The target is the STAS domain of the RsbT co-antagonist protein RsbRA from Bacillus subtilis.

Target sequence, whose residues carry no prefix: SAPLIPVFENITVMPLVGTIDTERAKRIMENLLNGVVKHRSQVVLIDITGVPVVDTMVAHHIIQASEAVRLVGAKCLLAGIRPEIAQTIVNLGIDLSQVITKNTLQKGIQTALEMT

Starting antibody Fv, numbered sequentially along the heavy (H:) and light (L:) chains: VH: QVQLVQSGAEVKKPGASVKVSCKASGYTDTNEFVHWVRQAPGQGLEWMGRIQLRDGYTKYAPRLQDRVTMTRDTSTSTVYMELSSLRSEDTAVYYCARPEDPANQYWGQGTTVTVSS VL: DVVMTQSPLSLPVTLGQPASISCKSSQSLLIIFNIQLLNWFQQRPGQSPRRLIYEGSKLASGVPDRFSGSGSGTDFTLKISRVEAEDVGVYYCMQILYTPDTFGQGTRLEIK

Structure prediction before any mutation:
């Protein structure tokens, strides 16, 4: 599973590693929302550095996770968008304009700190 | 590649307000924050606050929060810093700065604000 | 507010010799993933500041490798292995973990 890890105060990170299928996406969503409540997160980072493939299904789940985090009162960032993943997102016509994105986890954490 | 260009020098009387602009030219990421930092003559650097270009989210230094307002215009990629109730100790060079990524940071050229009676 | 204390505040150095500047933070700047929220800046006379070091020890883009940063938690050091004439200026450490962001007092480096 992918636990939500405290970074600093009300900032948490969910590092995702490996392939995301439908069953795993469901478990990720459950862990994400439970962790946001448990840690009283103000900002949550979803780190996809370790995700090898982002297709339309994975992108859909990321957007849903971002919306769910917002509904429970937190802000959500997507971090670790490698160049090949960014190219795939553009080529597939996936609209992530509603989601704050950063190319590295470190930049994502810096942005999260600026948001609190 | 990115440049931050600030408005020109200002001379103000005590009690007035000043509004300094900072325009990002070239490639820009609107999710980034723009920070304002000032430097009184012969003194060190003082962080004033930050604003996000995209959503206008702001955070101000507590010492200045009653007098500083930061705004933005996303259509022109410009941020503004307004400081009210000016005093002589507000005489300083005002800088805007924007981190691009962990390895890069861009600074404006500075705007001199002089407060004198 | 987090207090950043630099020493020395004035640093005369002979060309070609090493220089070392200390920065101490009143709070630890280390967070998870071994990230240190400490920057070093150089301000040459009449110029805007420029970042030399980020995350305590990482060299910023375009900065010569004679500059290095070290330290952890509350104690940080900026080193210049061989001082050149262009290194004249004021050096600041800055913490960005706690709001408000805070700078050290500055260290003026001069060639003697």
């Amino acid at each position: 599973s992918a636990p939500l890890i405290p970074v600093f105060e009300n900032i948490t990170v969910m590092p995702l590693v490996g392939t995301i299928d439908t069953e795993r996406a469901k478990r990720i969503m459950e862990n994400l929302l439970n962790g946001v409540v448990k840690h009283r997160s103000q900002v949550v980072l979803i780190d996809i550095t370790g995700v090898p493939v982002v297709d339309t299904m994975v992108a859909h789940h990321i957007i849903q996770a971002s919306e769910a985090v917002r509904l429970v009162g937190a802000k959500c960032l997507l971090a670790g968008i490698r160049p090949e993943i960014a190219q795939t997102i553009v080529n597939l016509g996936i609209d992530l304009s509603q989601v704050i994105t950063k190319n590295t986890l470190q930049k994502g954490i810096q942005t999260a700190l600026e948001m609190t | 590649q990115v440049q931050l260009v600030q408005s020109g020098a200002e001379v103000k009387k005590p009690g007035a307000s000043v509004k300094v602009s900072c325009k990002a030219s070239g490639y820009t990421d609107t999710n980034e924050f723009v920070h304002w930092v000032r430097q009184a003559p012969g003194q060190g650097l003082e962080w004033m606050g930050r604003i996000q270009l995209r959503d206008g989210y702001t955070k101000y230094a507590p010492r200045l929060q009653d007098r500083v307002t930061m705004t933005r215009d996303t259509s022109t990629s410009t941020v503004y810093m307004e400081l009210s109730s000016l005093r002589s100790e507000d005489t300083a060079v005002y800088y805007c700065a924007r981190p691009e990524d962990p390895a890069n940071q861009y600074w404006g050229q500075g705007t001199t604000v002089t407060v004198s009676s | 507010d987090v207090v950043m204390t630099q020493s020395p505040l004035s640093l005369p150095v002979t060309l070609g010799q090493p220089a070392s500047i200390s920065c101490k933070s009143s709070q630890s700047l280390l967070i998870i993933f071994n990230i240190q929220l400490l920057n070093w800046f150089q301000q040459r006379p009449g110029q805007s500041p420029r970042r030399l070091i980020y995350e305590g020890s990482k060299l910023a883009s375009g900065v010569p490798d004679r500059f290095s940063g070290s330290g952890s938690g509350t104690d940080f050091t900026l080193k210049i292995s061989r001082v050149e004439a262009e290194d004249v200026g004021v050096y600041y450490c800055m913490q960005i973990l706690y709001t408000p962001d805070t700078f050290g007092q500055g260290t003026r480096l001069e060639i003697k």

All structures and effects on binding here are computed, and none has been tested experimentally.

With H:R50K + L:F33Y, is binding to the target tightened or loosened? Loosened, the prediction says. Lysine keeps the hydrogen bond to the backbone of E114 but loses arginine's packing against that residue. Tyrosine still rests on L105 and I109, a hydrophobic patch that may not suit its hydroxyl. The starting design stays.

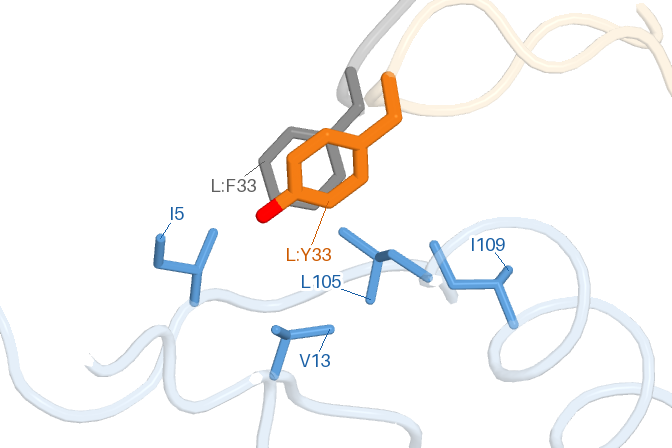
L:F33Y beside the target's L105 and I109, with the old side chain gray, the new one orange and target residues blue. The close-ups each come from a single predicted structure, whose polar contacts are dashed; only those that persist from model to model count as bonds in the text.

Is H:R50K + L:E55H neutral as far as binding goes? No, it is predicted to be detrimental. This time lysine keeps both kinds of contact with E114, and L:H55 gains a hydrogen bond to Q110, so the contacts do not explain the decline. H:R50K, shared with the previous design, is a suspect.

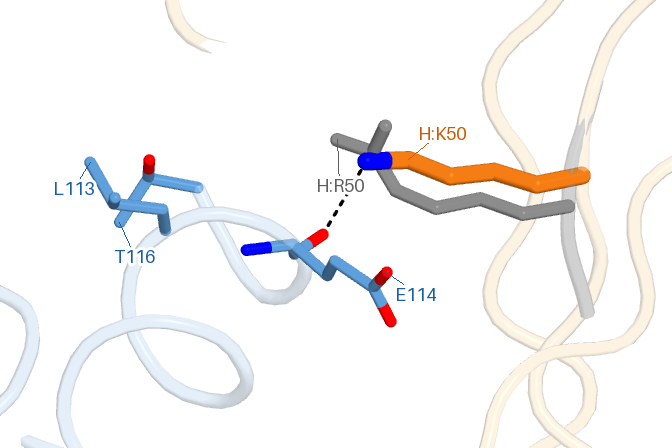
H:R50K with the target's L113, E114 and T116.

Does H:N31W + L:L97F enhance affinity over the best design so far? No, computed affinity is diminished. Both larger residues keep their partners, I100 for H:W31 and F8 and L113 for L:F97. Nearby, however, L:F33 leaves I109 and L:L37 leaves L113, suggesting that added bulk unsettles the light chain's fit.

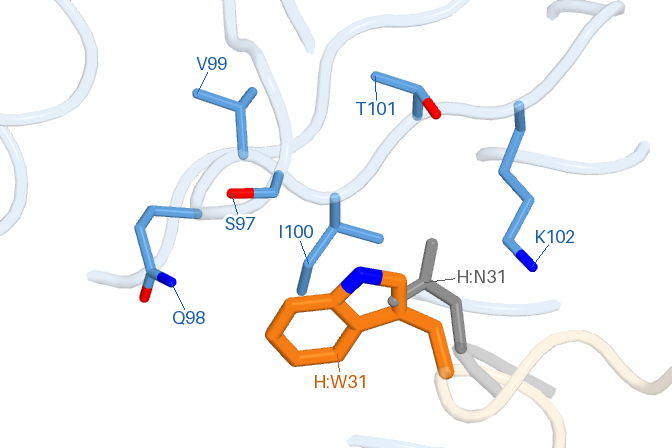
H:N31W along the target's S97 to K102.

Does L:I31Q + L:I32F make this a weaker binder? Yes, it is predicted to be far weaker. The original isoleucines cover F8 and V7, respectively, on a target strand. A polar amide and a bulky ring may suit that surface poorly, but the variant cannot be placed reliably, so its contacts are unknown.

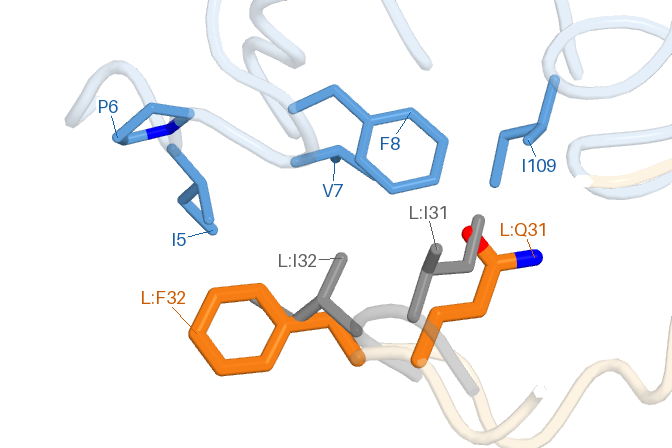
L:I31Q + L:I32F with the target's I5 to F8 and I109.

With H:N31F + L:D101Q, does binding tighten or loosen? It loosens greatly, by the look of the model. H:N31 originally lies against I100, while L:D101 has no lasting target contact. The variant's position on the target is too uncertain to show which change does the harm.

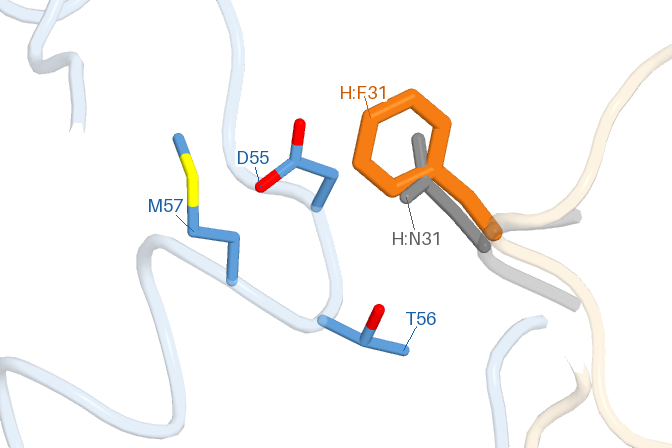
H:N31F with the target's D55, T56 and M57, the old binder overlaid on the new pose.

Is H:D101F + L:I31L neutral for binding? No, the modelled effect is harmful. Phenylalanine only grazes K107, as aspartate does, so it removes a charge near that lysine with little packing in return. Leucine preserves the F8 contact. Elsewhere, H:E32 loses its salt bridge to K102 and H:P102 comes away from K107, which may contribute.

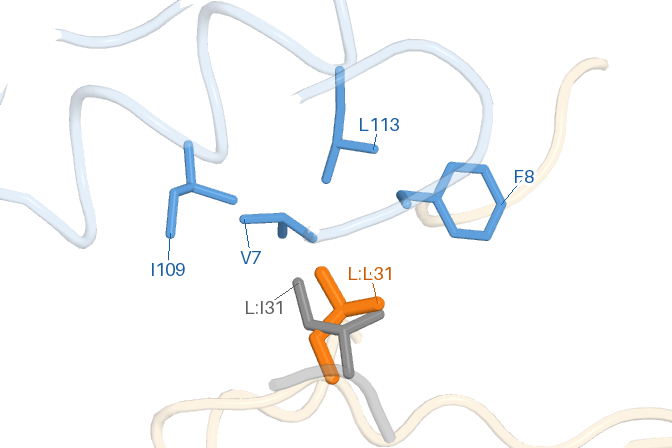
L:I31L among the target's V7, F8, I109 and L113.

Does H:N31W + H:E100T show enhanced affinity over the best design so far? Yes, predicted affinity is enhanced, and both changes are carried forward. Tryptophan covers V99 as well as I100. Where glutamate only brushes K107, threonine nestles against Q110 and hydrogen-bonds to E114. H:N31W also appears in an earlier, poorer design, so its partner seems to matter, though neither change is isolated.

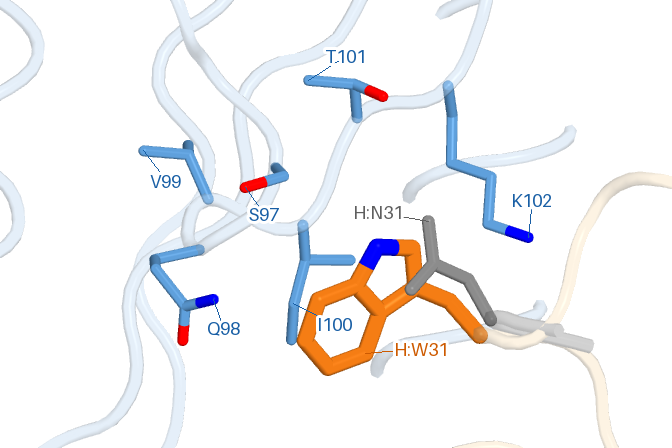
H:N31W beside the target's V99, I100 and their neighbors.

Does H:W31F + H:V34T weaken the binder? Yes, computed binding is much weaker. The smaller ring keeps I100 but no longer reaches V99. Neither H:V34 nor H:T34 steadily touches the target, so any effect there is probably indirect. H:T100 and H:P102 also both lose their packing against Q110.

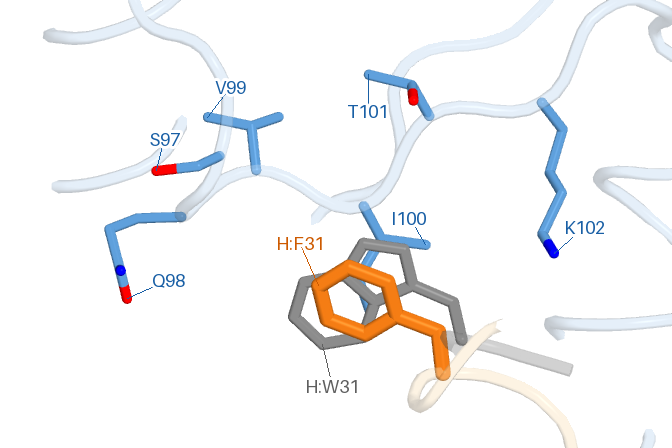
H:W31F along the target's S97 to K102.

With H:W31L + H:Q52I, is binding tightened or loosened? Sharply loosened, according to the prediction. Isoleucine turns a glancing contact with M115 into real packing, but leucine gives up V99 and I100. The salt bridge from H:D29 to K102 and the contact of L:I31 with F8 also disappear, and these losses may outweigh the gain.

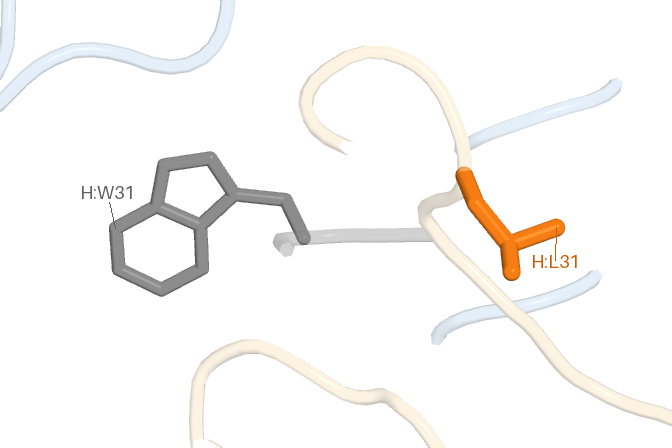
H:W31L, with the old binder overlaid on the new pose and no target residue near enough to draw.

Is L:I31F + L:E55Y neutral as far as binding goes? No, it is expected to be detrimental. Phenylalanine reaches beyond F8 to V7, I109 and L113, and tyrosine settles against Q106, which glutamate only skims. Yet H:E32 loses its K102 salt bridge and H:P102 leaves Q110. Extra light-chain packing may come at the heavy chain's expense.

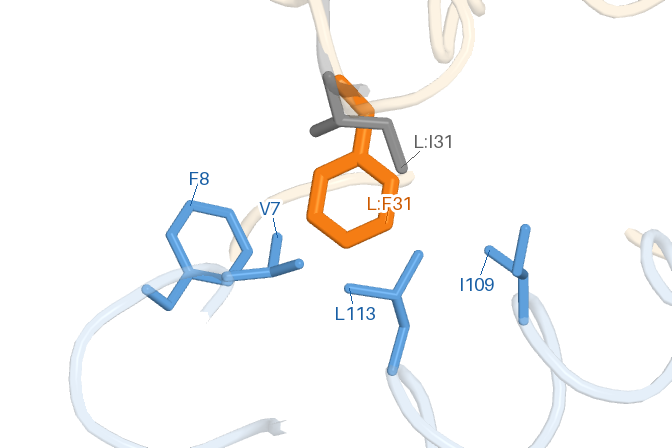
L:I31F among the target's V7, F8, I109 and L113.

Does H:W31L + H:Y57Q raise affinity above the best design so far? No, predicted affinity is comparable, and the pair is not kept. Leucine again abandons V99 and I100. Glutamine, however, hydrogen-bonds to K75, which tyrosine hardly reaches, and H:D55 forms a salt bridge with the same lysine. These polar gains may offset the lost packing.

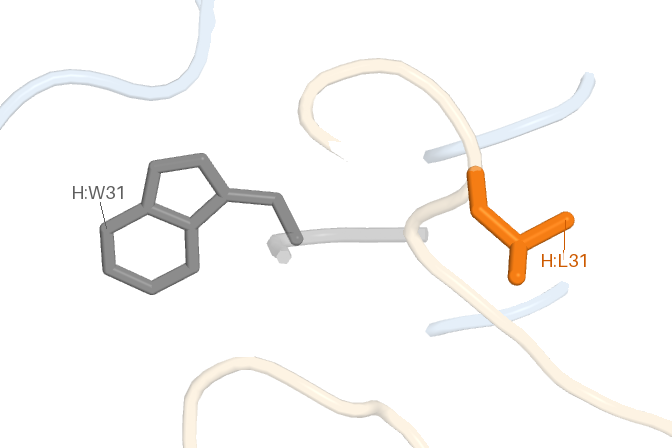
H:W31L after overlaying the old binder on the new pose, with no target residue in drawing range.

Does H:P102D + L:I32R make this a weaker binder? No, a slightly stronger one in the prediction, and both changes are kept. Arginine retains the packing against I5 and V7, presumably through its long aliphatic stem, and adds a hydrogen bond to the backbone of P6. Aspartate gives up proline's contacts with Q106 and Q110 but stays against K107, whose positive charge may suit it.

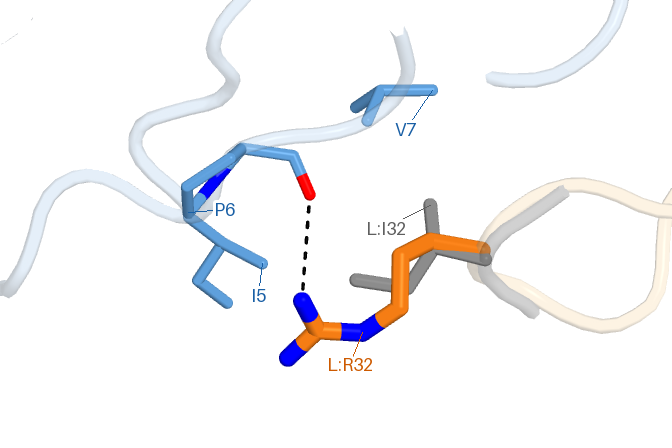
L:I32R beside the target's I5, P6 and V7.

With H:W31N + H:T100D, does binding tighten or loosen? Seemingly neither, in the model, so the best design so far stands. Asparagine holds I100 but not Q98 or V99, and aspartate loses threonine's backbone hydrogen bond to K107 and its packing against E114. The contacts do not explain why these losses cost so little.

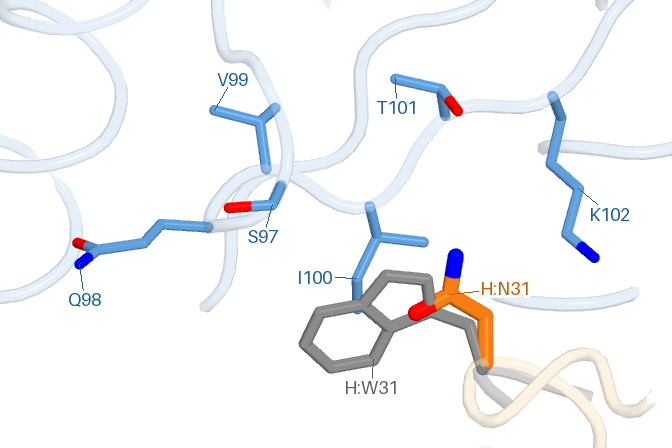
H:W31N along the target's S97 to K102.

Is H:T100D + H:A103N neutral for binding? Yes, it is predicted to be neutral, and neither change is adopted. Aspartate again drops threonine's contacts, while asparagine just grazes K107 from a previously disengaged position. The backbone of H:D101 picks up a hydrogen bond to K107, perhaps standing in for the lost one.

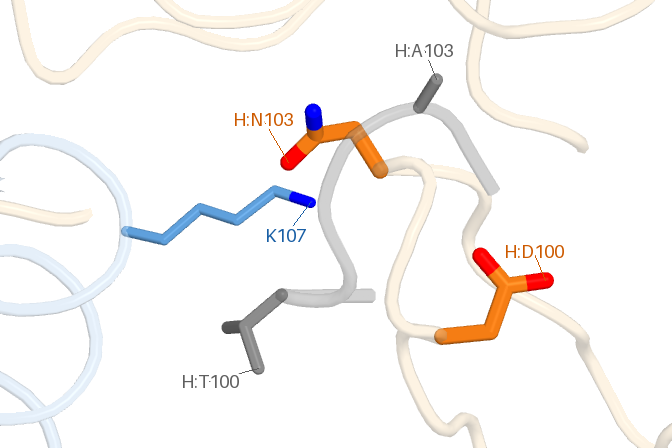
H:T100D + H:A103N with the target's K107, the old binder overlaid on the new pose.

Does H:W31N + H:Q52F show enhanced affinity over the best design so far? Yes, computed affinity is enhanced, and both changes are carried forward. Phenylalanine spans I100 and M115, hydrophobic residues that glutamine does not steadily engage. Asparagine keeps I100 and adds a backbone hydrogen bond to K102, although H:D29 and H:E32 lose their salt bridges to that lysine. Since H:W31N brings no gain alongside H:T100D, the new ring is the likelier source, possibly helped by a smaller neighbor.

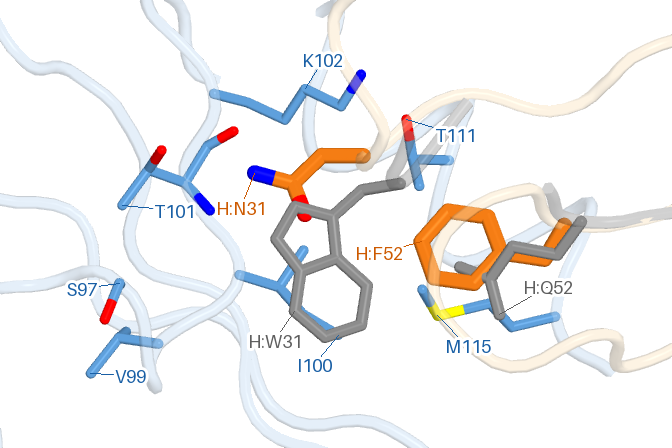
H:W31N + H:Q52F with target residues including I100, K102 and M115.

Does H:P99V + H:T100D weaken the binder? No, predicted binding is about unchanged, and the pair is set aside. Valine brushes K107 where proline has no steady contact, and aspartate touches it as lightly as threonine now does. H:D101 gains a salt bridge to K102 while H:D102 slips off K107, plausibly an even trade.

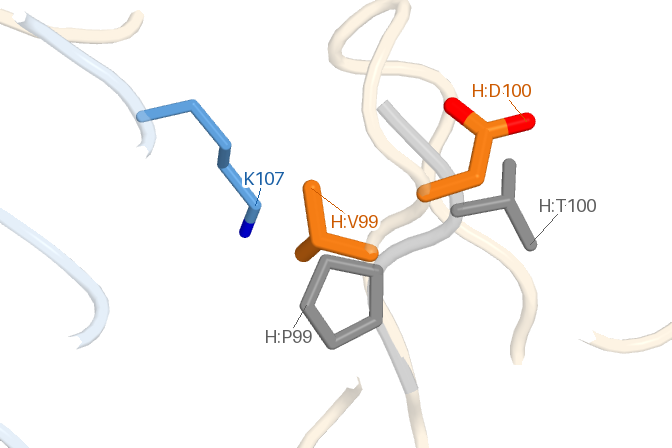
H:P99V + H:T100D near the target's K107.

The best design overall carries H:Q52F + H:E100T + H:P102D + L:I32R, with H:N31 restored. Its interface is modelled with confidence, and it is predicted to bind far better than the start.

Its sequence: VH: QVQLVQSGAEVKKPGASVKVSCKASGYTDTNEFVHWVRQAPGQGLEWMGRIFLRDGYTKYAPRLQDRVTMTRDTSTSTVYMELSSLRSEDTAVYYCARPTDDANQYWGQGTTVTVSS VL: DVVMTQSPLSLPVTLGQPASISCKSSQSLLIRFNIQLLNWFQQRPGQSPRRLIYEGSKLASGVPDRFSGSGSGTDFTLKISRVEAEDVGVYYCMQILYTPDTFGQGTRLEIK

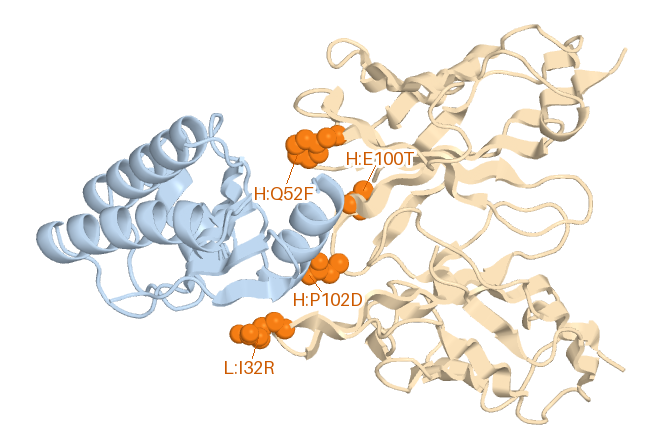
The whole final complex, with the target pale blue, the binder pale orange and side chains that differ from the start as orange spheres.

What does this target want from a binder? The predictions favor hydrophobic cover over I5, V7, F8, L105, I109 and L113, supplied by L:I31, L:F33, L:I35, L:L37, L:L97 and L:Y98, with the long side chain of L:R32 lying against I5 and V7. On the heavy chain, they favor an aromatic H:F52 across I100 and M115, paired with a small, polar H:N31. The rings of H:F33 and H:Y57 also cover M115, while H:H35 and H:R50 offer hydrogen bonds to E114, and H:R54 to the backbone of S97 and Q98. H:D102 sits against K107, and H:T100 can give way to aspartate with little predicted effect.

The predictions discourage lysine in place of H:R50, phenylalanine in place of H:N31, replacing L:I31, and adding bulk at L:F33 or L:L97, though each warning rests on paired changes. More packing at one spot does not ensure a better design, so each gain should be weighed against what the rest of the interface loses.